Student: The target is bacterial V-type ATP synthase subunit F: MARLIVITDPDTALGFRLAGVEATEVTDRGEAAERLIALLRAREAGIVIYNEEYLSAVPERNRTAMEESLTPIFFAIPVARAAPLGAPREEYLARLLRRAIGYQLKIKR

The starting nanobody, numbered straight along its chain, is: QVQLQESGGGLVQAGGSLRLSCAASGRTFNTRAMGWFRQAPGKEREFVAAINWIGEPIYDADSVKGRFAISRDNAKNTVYLQMNSLKPEDTAVYYCAAGRASTEIQDPNDPRYWGQGTQVTVSS

Co-folded model of the target and the binder:
């Protein structure tokens, strides 16, 4: 069974939880990078959704591997979408989730 | 590893419309930001529009001013730029661009892959 993992900042994590999805909060970019690299190397999760700002702490070799990975598939949460927490942000994150899951199901065939 | 091919350019009178298409190859189209840049002769390549993997567009507000619409069709691995109310200053070679994992490709140095370009000429 493919796992969905969300690793992001506290405010965005709250939005995912309001949308019914568990999320791991990480405020330290170095810790976030270590978690992303571990997920890349484990090759066990189906989907990893993460705050795109964490990429600045990920070494270039690992960034390249993340963008080419199909197990897990890495999807960056846009940071340019600054919206208040609540219904509009919850709907945005739900749409993001549906798109990521839809793509993952498509390539698993 | 990603190849991009633009089409749909041409000559059009001011006030007219064109729809540009960009066909992308590669297995990771759906996780990338896609965009359009343009370059007029003797000028720097400039940002026109981008669309992240979720489908959210971003436009260069000053040059576009609500006249263009970017979209993507993930089933066809294609990005479109609908250009309306064209002006002579829109004359340029339009380039399709594909980004990395980031959702931002507004700087000309951000995209990882580029197409060969399609000419758009707007006559007065």
């Amino acid at each position: 069974m493919a796992r969905l993992i969300v690793i992001t900042d506290p405010d965005t994590a709250l939005g995912f939880r309001l949308a019914g999805v568990e999320a791991t909060e990480v405020t330290d970019r170095g810790e976030a990078a270590e978690r992303l690299i571990a997920l890349l190397r484990a090759r066990e999760a189906g989907i990893v959704i993460y705050n795109e700002e964490y990429l600045s702490a990920v070494p270039e070799r690992n960034r390249t591997a993340m963008e080419e990975s199909l197990t897990p598939i890495f999807f960056a949460i846009p940071v340019a979408r600054a919206a208040p927490l609540g219904a509009p942000r919850e709907e945005y994150l739900a749409r993001l989730l549906r798109r990521a899951i839809g793509y993952q199901l498509k390539i698993k065939r | 590893q990603v190849q991009l091919q633009e089409s749909g350019g041409g000559l059009v009178q001011a006030g007219g419309s064109l729809r540009l298409s960009c066909a992308a190859s590669g297995r990771t189209f759906n996780t990338r930001a896609m965009g359009w840049f343009r370059q007029a002769p003797g000028k720097e390549r400039e940002f026109v529009a981008a669309i992240n993997w979720i489908g959210e567009p971003i436009y260069d507000a000053d040059s576009v001013k609500g006249r263009f619409a970017i979209s993507r069709d993930n089933a066809k691995n294609t990005v479109y730029l609908q250009m309306n109310s064209l002006k002579p200053e829109d004359t340029a070679v339009y380039y399709c661009a594909a980004g990395r994992a980031s959702t931002e490709i507004q700087d000309p140095n951000d995209p990882r892959y580029w197409g060969q370009g399609t000419q758009v000429t707007v006559s007065s």

Tutor: All structures and binding effects here are computed predictions, not measurements.

Student: What happens to the nanobody with asparagine in place of Arg27, tyrosine in place of Thr31 and leucine in place of Tyr113?

Tutor: That is expected to hurt badly, and no reliable pose emerges. In CDR1, Arg27 and Thr31 normally touch target Leu70, Phe75 and Tyr103. Tyrosine may crowd that surface, but no single swap can be blamed.

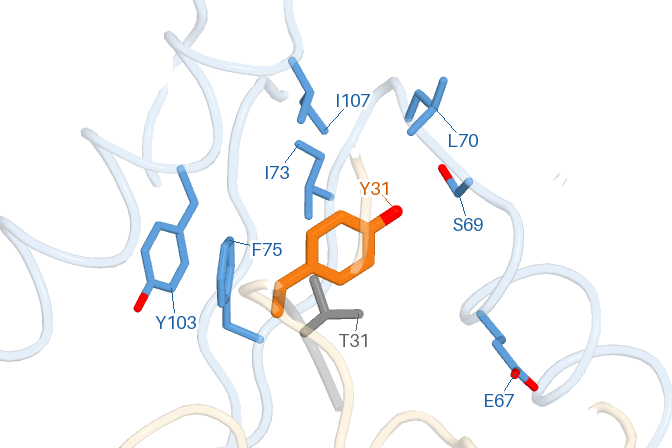
Tyrosine replaces Thr31 near target Phe75 and Tyr103, with the old side chain gray, the new orange and target residues blue. Dashes in these pictures mark polar contacts in a single prediction; some don't hold up in repeat predictions, and the text doesn't count them.

Student: And asparagine in place of Arg32, phenylalanine in place of Arg100 and serine in place of Thr103?

Tutor: This mutant is also expected to hurt greatly, leaving the pose uncertain. It removes salt bridges from Arg32 to target Glu68 and from Arg100 to target Glu60 and Glu67, plausibly a heavy loss against such an acidic patch.

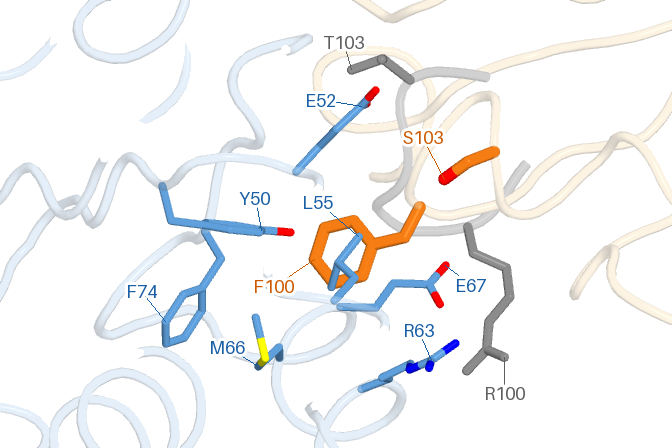
Phenylalanine replaces Arg100 and serine replaces Thr103 near target Glu52, Arg63 and Glu67.

Student: What about arginine in place of Gln106?

Tutor: It is expected to make little difference. Neither side chain at this CDR3 position keeps in contact with the target.

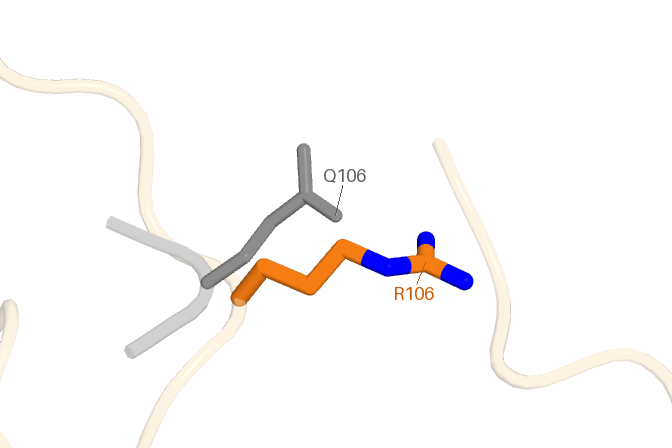
Arginine replaces Gln106, with no target residue close enough to show.

Student: How about tryptophan in place of Ile54, leucine in place of Arg100 and lysine in place of Ser102?

Tutor: Together they are expected to hurt severely, with no trustworthy pose. Ile54 of CDR2 sits against target Pro78 and Leu96, where tryptophan may be too bulky, and Arg100's charge is gone again.

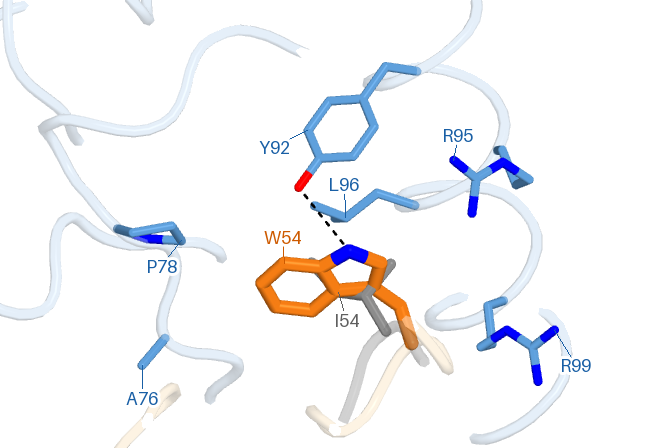
Tryptophan replaces Ile54 near target Pro78 and Leu96.

Student: Suppose we put tyrosine in place of Arg32, tyrosine in place of Trp53 and glutamine in place of Glu56?

Tutor: That is expected to hurt a great deal, and the nanobody cannot be placed reliably. Two salt bridges lose their charged partner, including Glu56's to target Arg81. Also gone is Trp53, which lies against target Phe75, Leu96, Arg99 and Ala100.

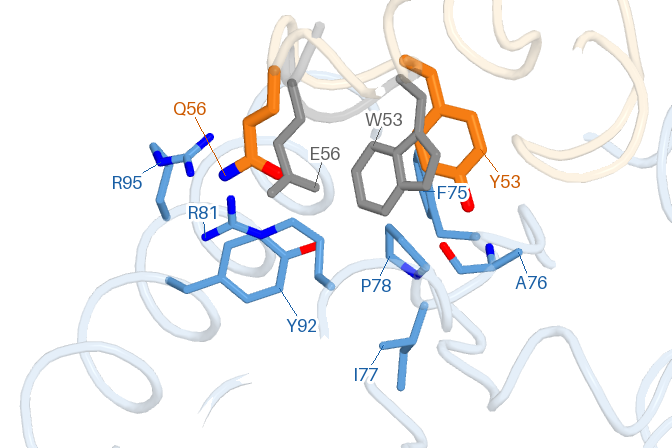
Tyrosine replaces Trp53 and glutamine replaces Glu56, overlaid on the parent pose near target Phe75 and Arg81.

Student: What of serine in place of Thr28, alanine in place of Ile54 and serine in place of Glu56?

Tutor: They are expected to hurt. Ser28 loses contact with target Glu68. Ala54 gains a backbone hydrogen bond to target Arg99 but leaves Pro78 and Leu96, while Ser56 drops the Arg81 salt bridge. The smaller side chains probably leave the interface underfilled.

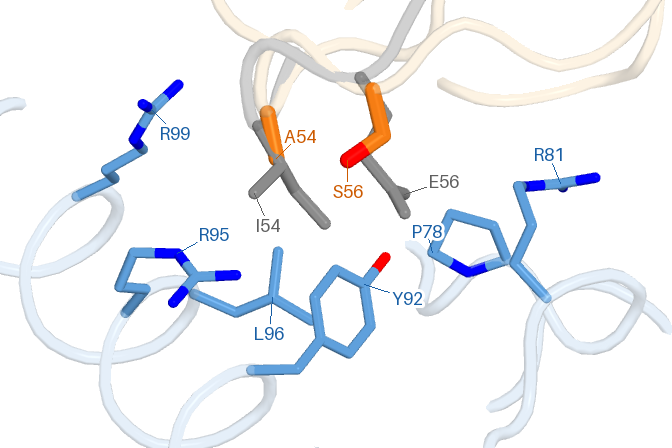
Alanine replaces Ile54 and serine replaces Glu56 near target Pro78, Arg81 and Tyr92.

Student: And leucine in place of Ala101?

Tutor: This swap is expected to help. Alanine only grazes the target, whereas leucine reaches from CDR3 to target Leu55, Arg63, Met66 and Glu67, apparently filling a partly hydrophobic hollow. Leu101 joins the parent sequence.

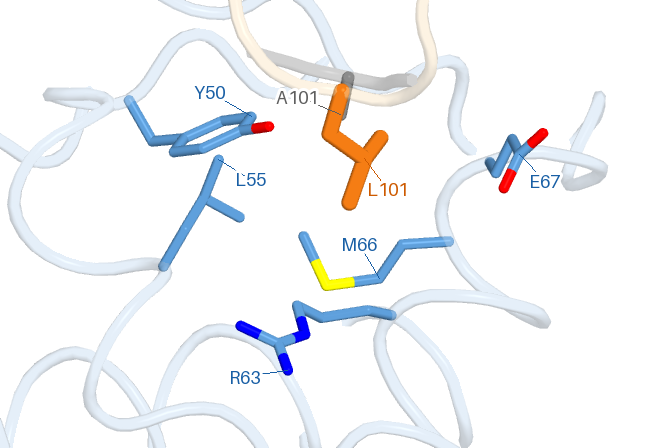
Leucine replaces Ala101 near target Leu55, Arg63 and Met66.

Student: What does methionine in place of Trp53 do?

Tutor: On its own it is expected to hurt sharply. Methionine keeps only target Phe75, losing Leu96, Arg99, Ala100 and the hydrogen bond to Ala76's backbone. A flexible hydrophobic chain seems a poor substitute for a broad ring that also donates a hydrogen bond.

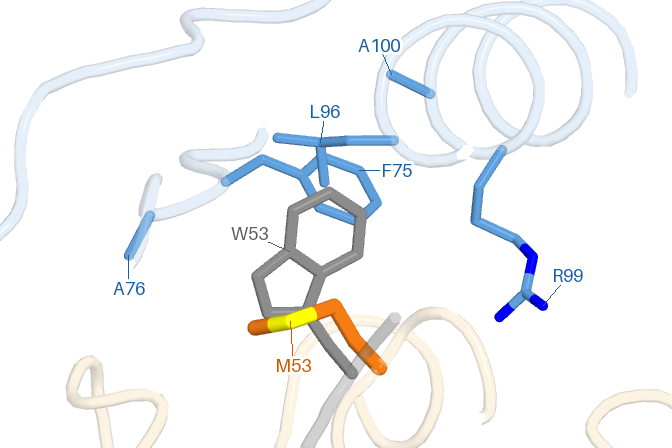
Methionine replaces Trp53 near target Phe75, Ala76 and Leu96.

Student: Now leucine in place of Arg32, valine in place of Ile54 and arginine in place of Tyr113?

Tutor: The combination is expected to hurt considerably. Arg113 gains a salt bridge to target Glu67, but Leu32 forfeits those to Glu67 and Glu68. The shorter Val54 misses target Pro78, and Leu101 slips off target Arg63 and Met66. These losses presumably outweigh the gain.

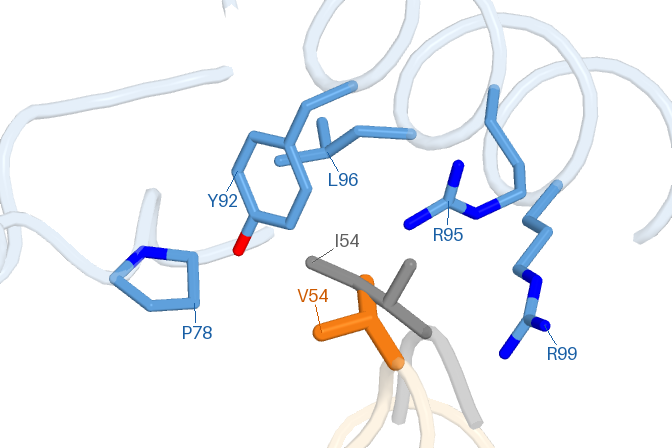
Valine replaces Ile54 near target Pro78, Tyr92 and Leu96.

Student: And arginine in place of Leu101?

Tutor: It is expected to hurt markedly. Arginine touches target Glu67 but abandons Leu55, Arg63 and Met66. Despite the acids nearby, this hollow seems to prefer a nonpolar occupant.

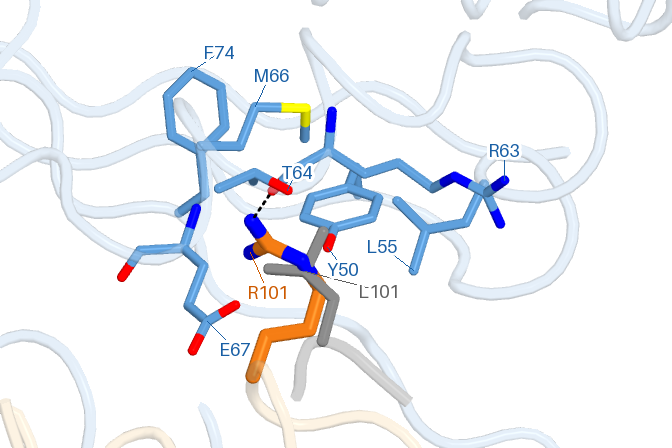
Arginine replaces Leu101 near target Leu55, Met66 and Glu67.

Student: How do tyrosine in place of Glu56, threonine in place of Ile58 and serine in place of Thr103 fare?

Tutor: They are expected to help. Tyr56 trades the salt bridge with target Arg81 for packing against Pro84, Tyr92 and Arg95. Position 58, previously out of contact, now makes a backbone hydrogen bond to that arginine. Ser103 keeps threonine's hydrogen bonds to target Glu52. The ring's wider contact may explain the gain, though nothing isolates it. All three enter the parent sequence.

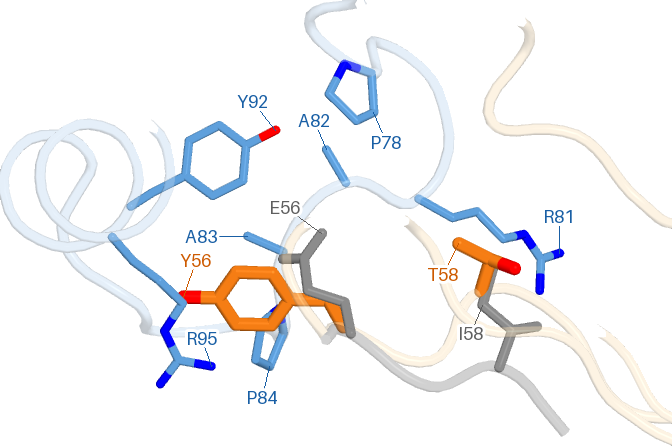
Tyrosine replaces Glu56 and threonine replaces Ile58 near target Arg81, Pro84 and Tyr92.

Student: What about alanine in place of Gly26?

Tutor: That is expected to hurt. Neither residue steadily touches the target, so the contacts offer no explanation.

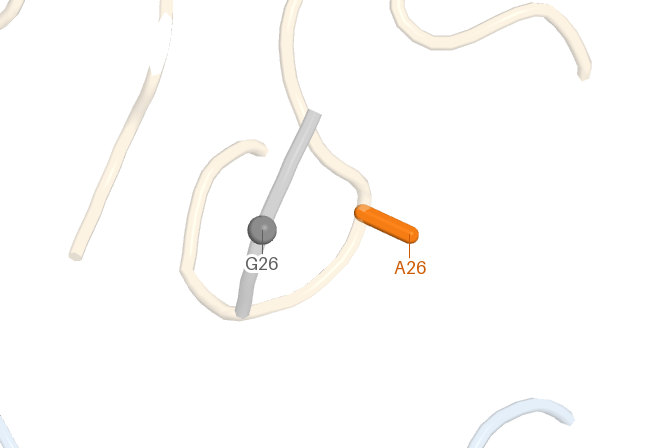
Alanine replaces Gly26, with the parent overlaid on the new pose and no target residue nearby.

Student: And leucine in place of Thr28?

Tutor: Binding is expected to stay about level. Leucine adds contacts with target Leu70 and Ile73, while Arg32 loses its salt bridges, so the effects may cancel. The parent sequence keeps threonine.

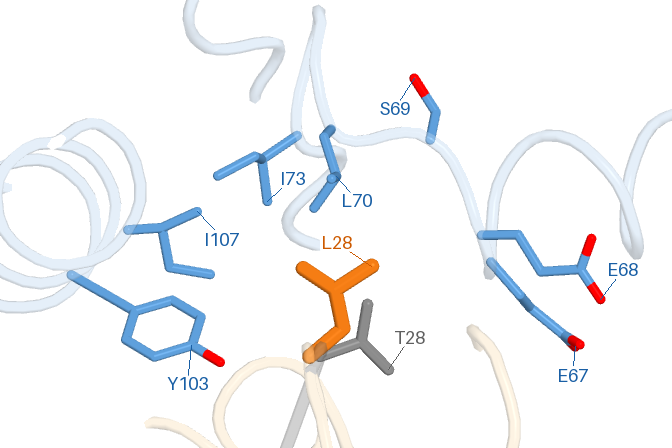
Leucine replaces Thr28 near target Glu68, Leu70 and Ile73.

Student: What happens with glutamate in place of Asp110?

Tutor: Conservative as it is, the swap is expected to hurt. Neither CDR3 residue holds a target contact, and the cause is unclear.

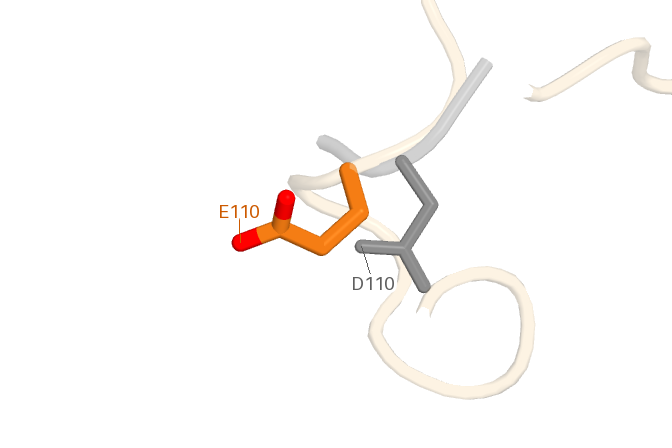
Glutamate replaces Asp110, with no target residue close enough to show.

Student: How about leucine in place of Ile54, glutamate in place of Tyr59 and asparagine in place of Ser102?

Tutor: This mutant is expected to hurt badly, and gives no dependable pose. In the parent sequence, Ile54 nestles among target Pro78, Tyr92, Arg95 and Leu96, and Tyr59 rests on target Arg81. Either fit may be disturbed.

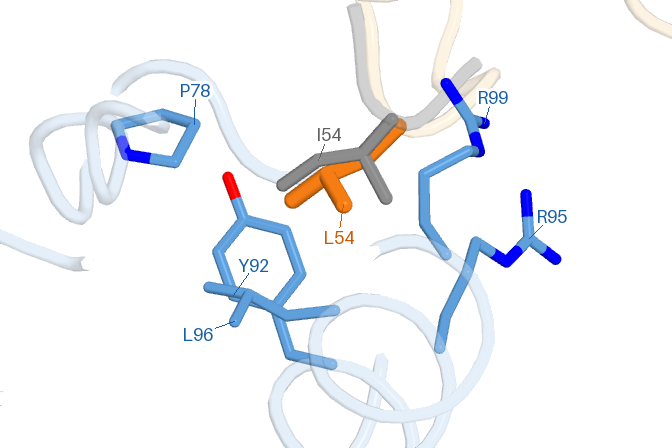
Leucine replaces Ile54 near target Pro78, Tyr92 and Leu96.

Student: And glycine in place of Thr28, histidine in place of Phe29 and asparagine in place of Ser102?

Tutor: They are expected to hurt greatly, again without a settled pose. Thr28 touches target Glu68 and Tyr103, but Phe29 and Ser102 only brush the target. Phe29 often anchors CDR1 in nanobodies, so the loop may lose its shape.

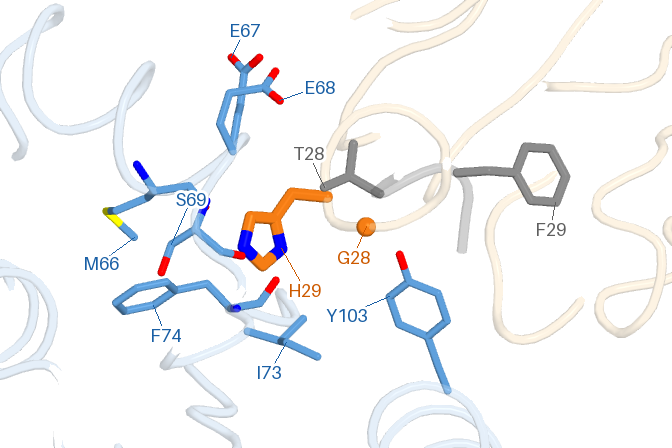
Glycine replaces Thr28 and histidine replaces Phe29, overlaid on the parent pose near target Glu68 and Tyr103.

Student: What about alanine in place of Gly26, leucine in place of Thr28 and arginine in place of Glu104?

Tutor: Together they are expected to help, although the first two do not individually. Ala26 skims target Tyr103, and neither Leu28 nor Arg104 holds a contact. Removing Glu104 may relieve repulsion from target Glu52, but that swap is never tested alone. CDR1 also rearranges: Arg32 loses its salt bridges and, like Arg27, hydrogen-bonds to target Glu67's backbone, while Asn30 bonds to target Arg99. All three swaps are kept.

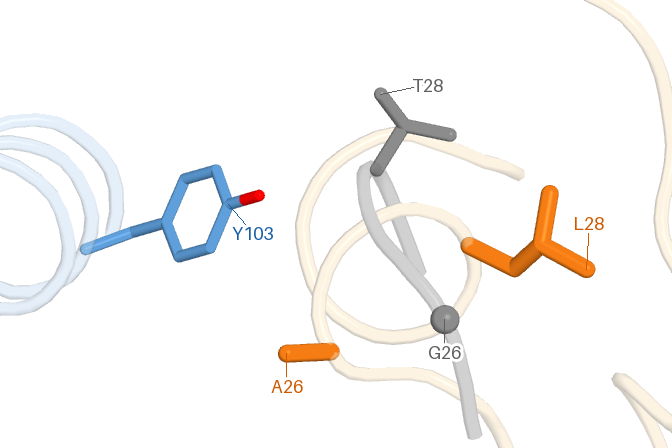
Alanine replaces Gly26 and leucine replaces Thr28 near target Tyr103, with the parent overlaid on the new pose.

Student: Which design is best overall?

Tutor: That mutant, predicted to bind far better than the start and with a confidently modelled interface: QVQLQESGGGLVQAGGSLRLSCAASARLFNTRAMGWFRQAPGKEREFVAAINWIGYPTYDADSVKGRFAISRDNAKNTVYLQMNSLKPEDTAVYYCAAGRLSSRIQDPNDPRYWGQGTQVTVSS

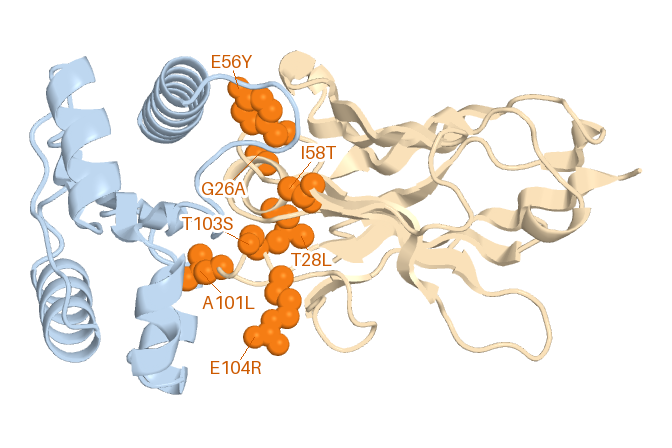
The final complex shows the target pale blue, the nanobody pale orange and the changed side chains as orange spheres.

Student: So what does this target want from a binder?

Tutor: The predictions favor well-fitted hydrophobic side chains with polar support. The clearest cases are tryptophan at nanobody position 53, against target Phe75 and Leu96, and leucine at 101, against target Leu55 and Met66. Evidence from combined swaps also favors isoleucine at 54 and tyrosine at 56, around target Tyr92, and arginine at 100, facing target Glu60 and Glu67. Position 103 suits a small hydroxyl side chain for target Glu52, and position 32 does best as arginine, even without its salt bridges.

The predictions argue against methionine at 53, arginine at 101 and probably an acid at 104. Even swaps away from the contact surface, as at 26 and 110, can be costly, and a swap's effect may depend on what accompanies it.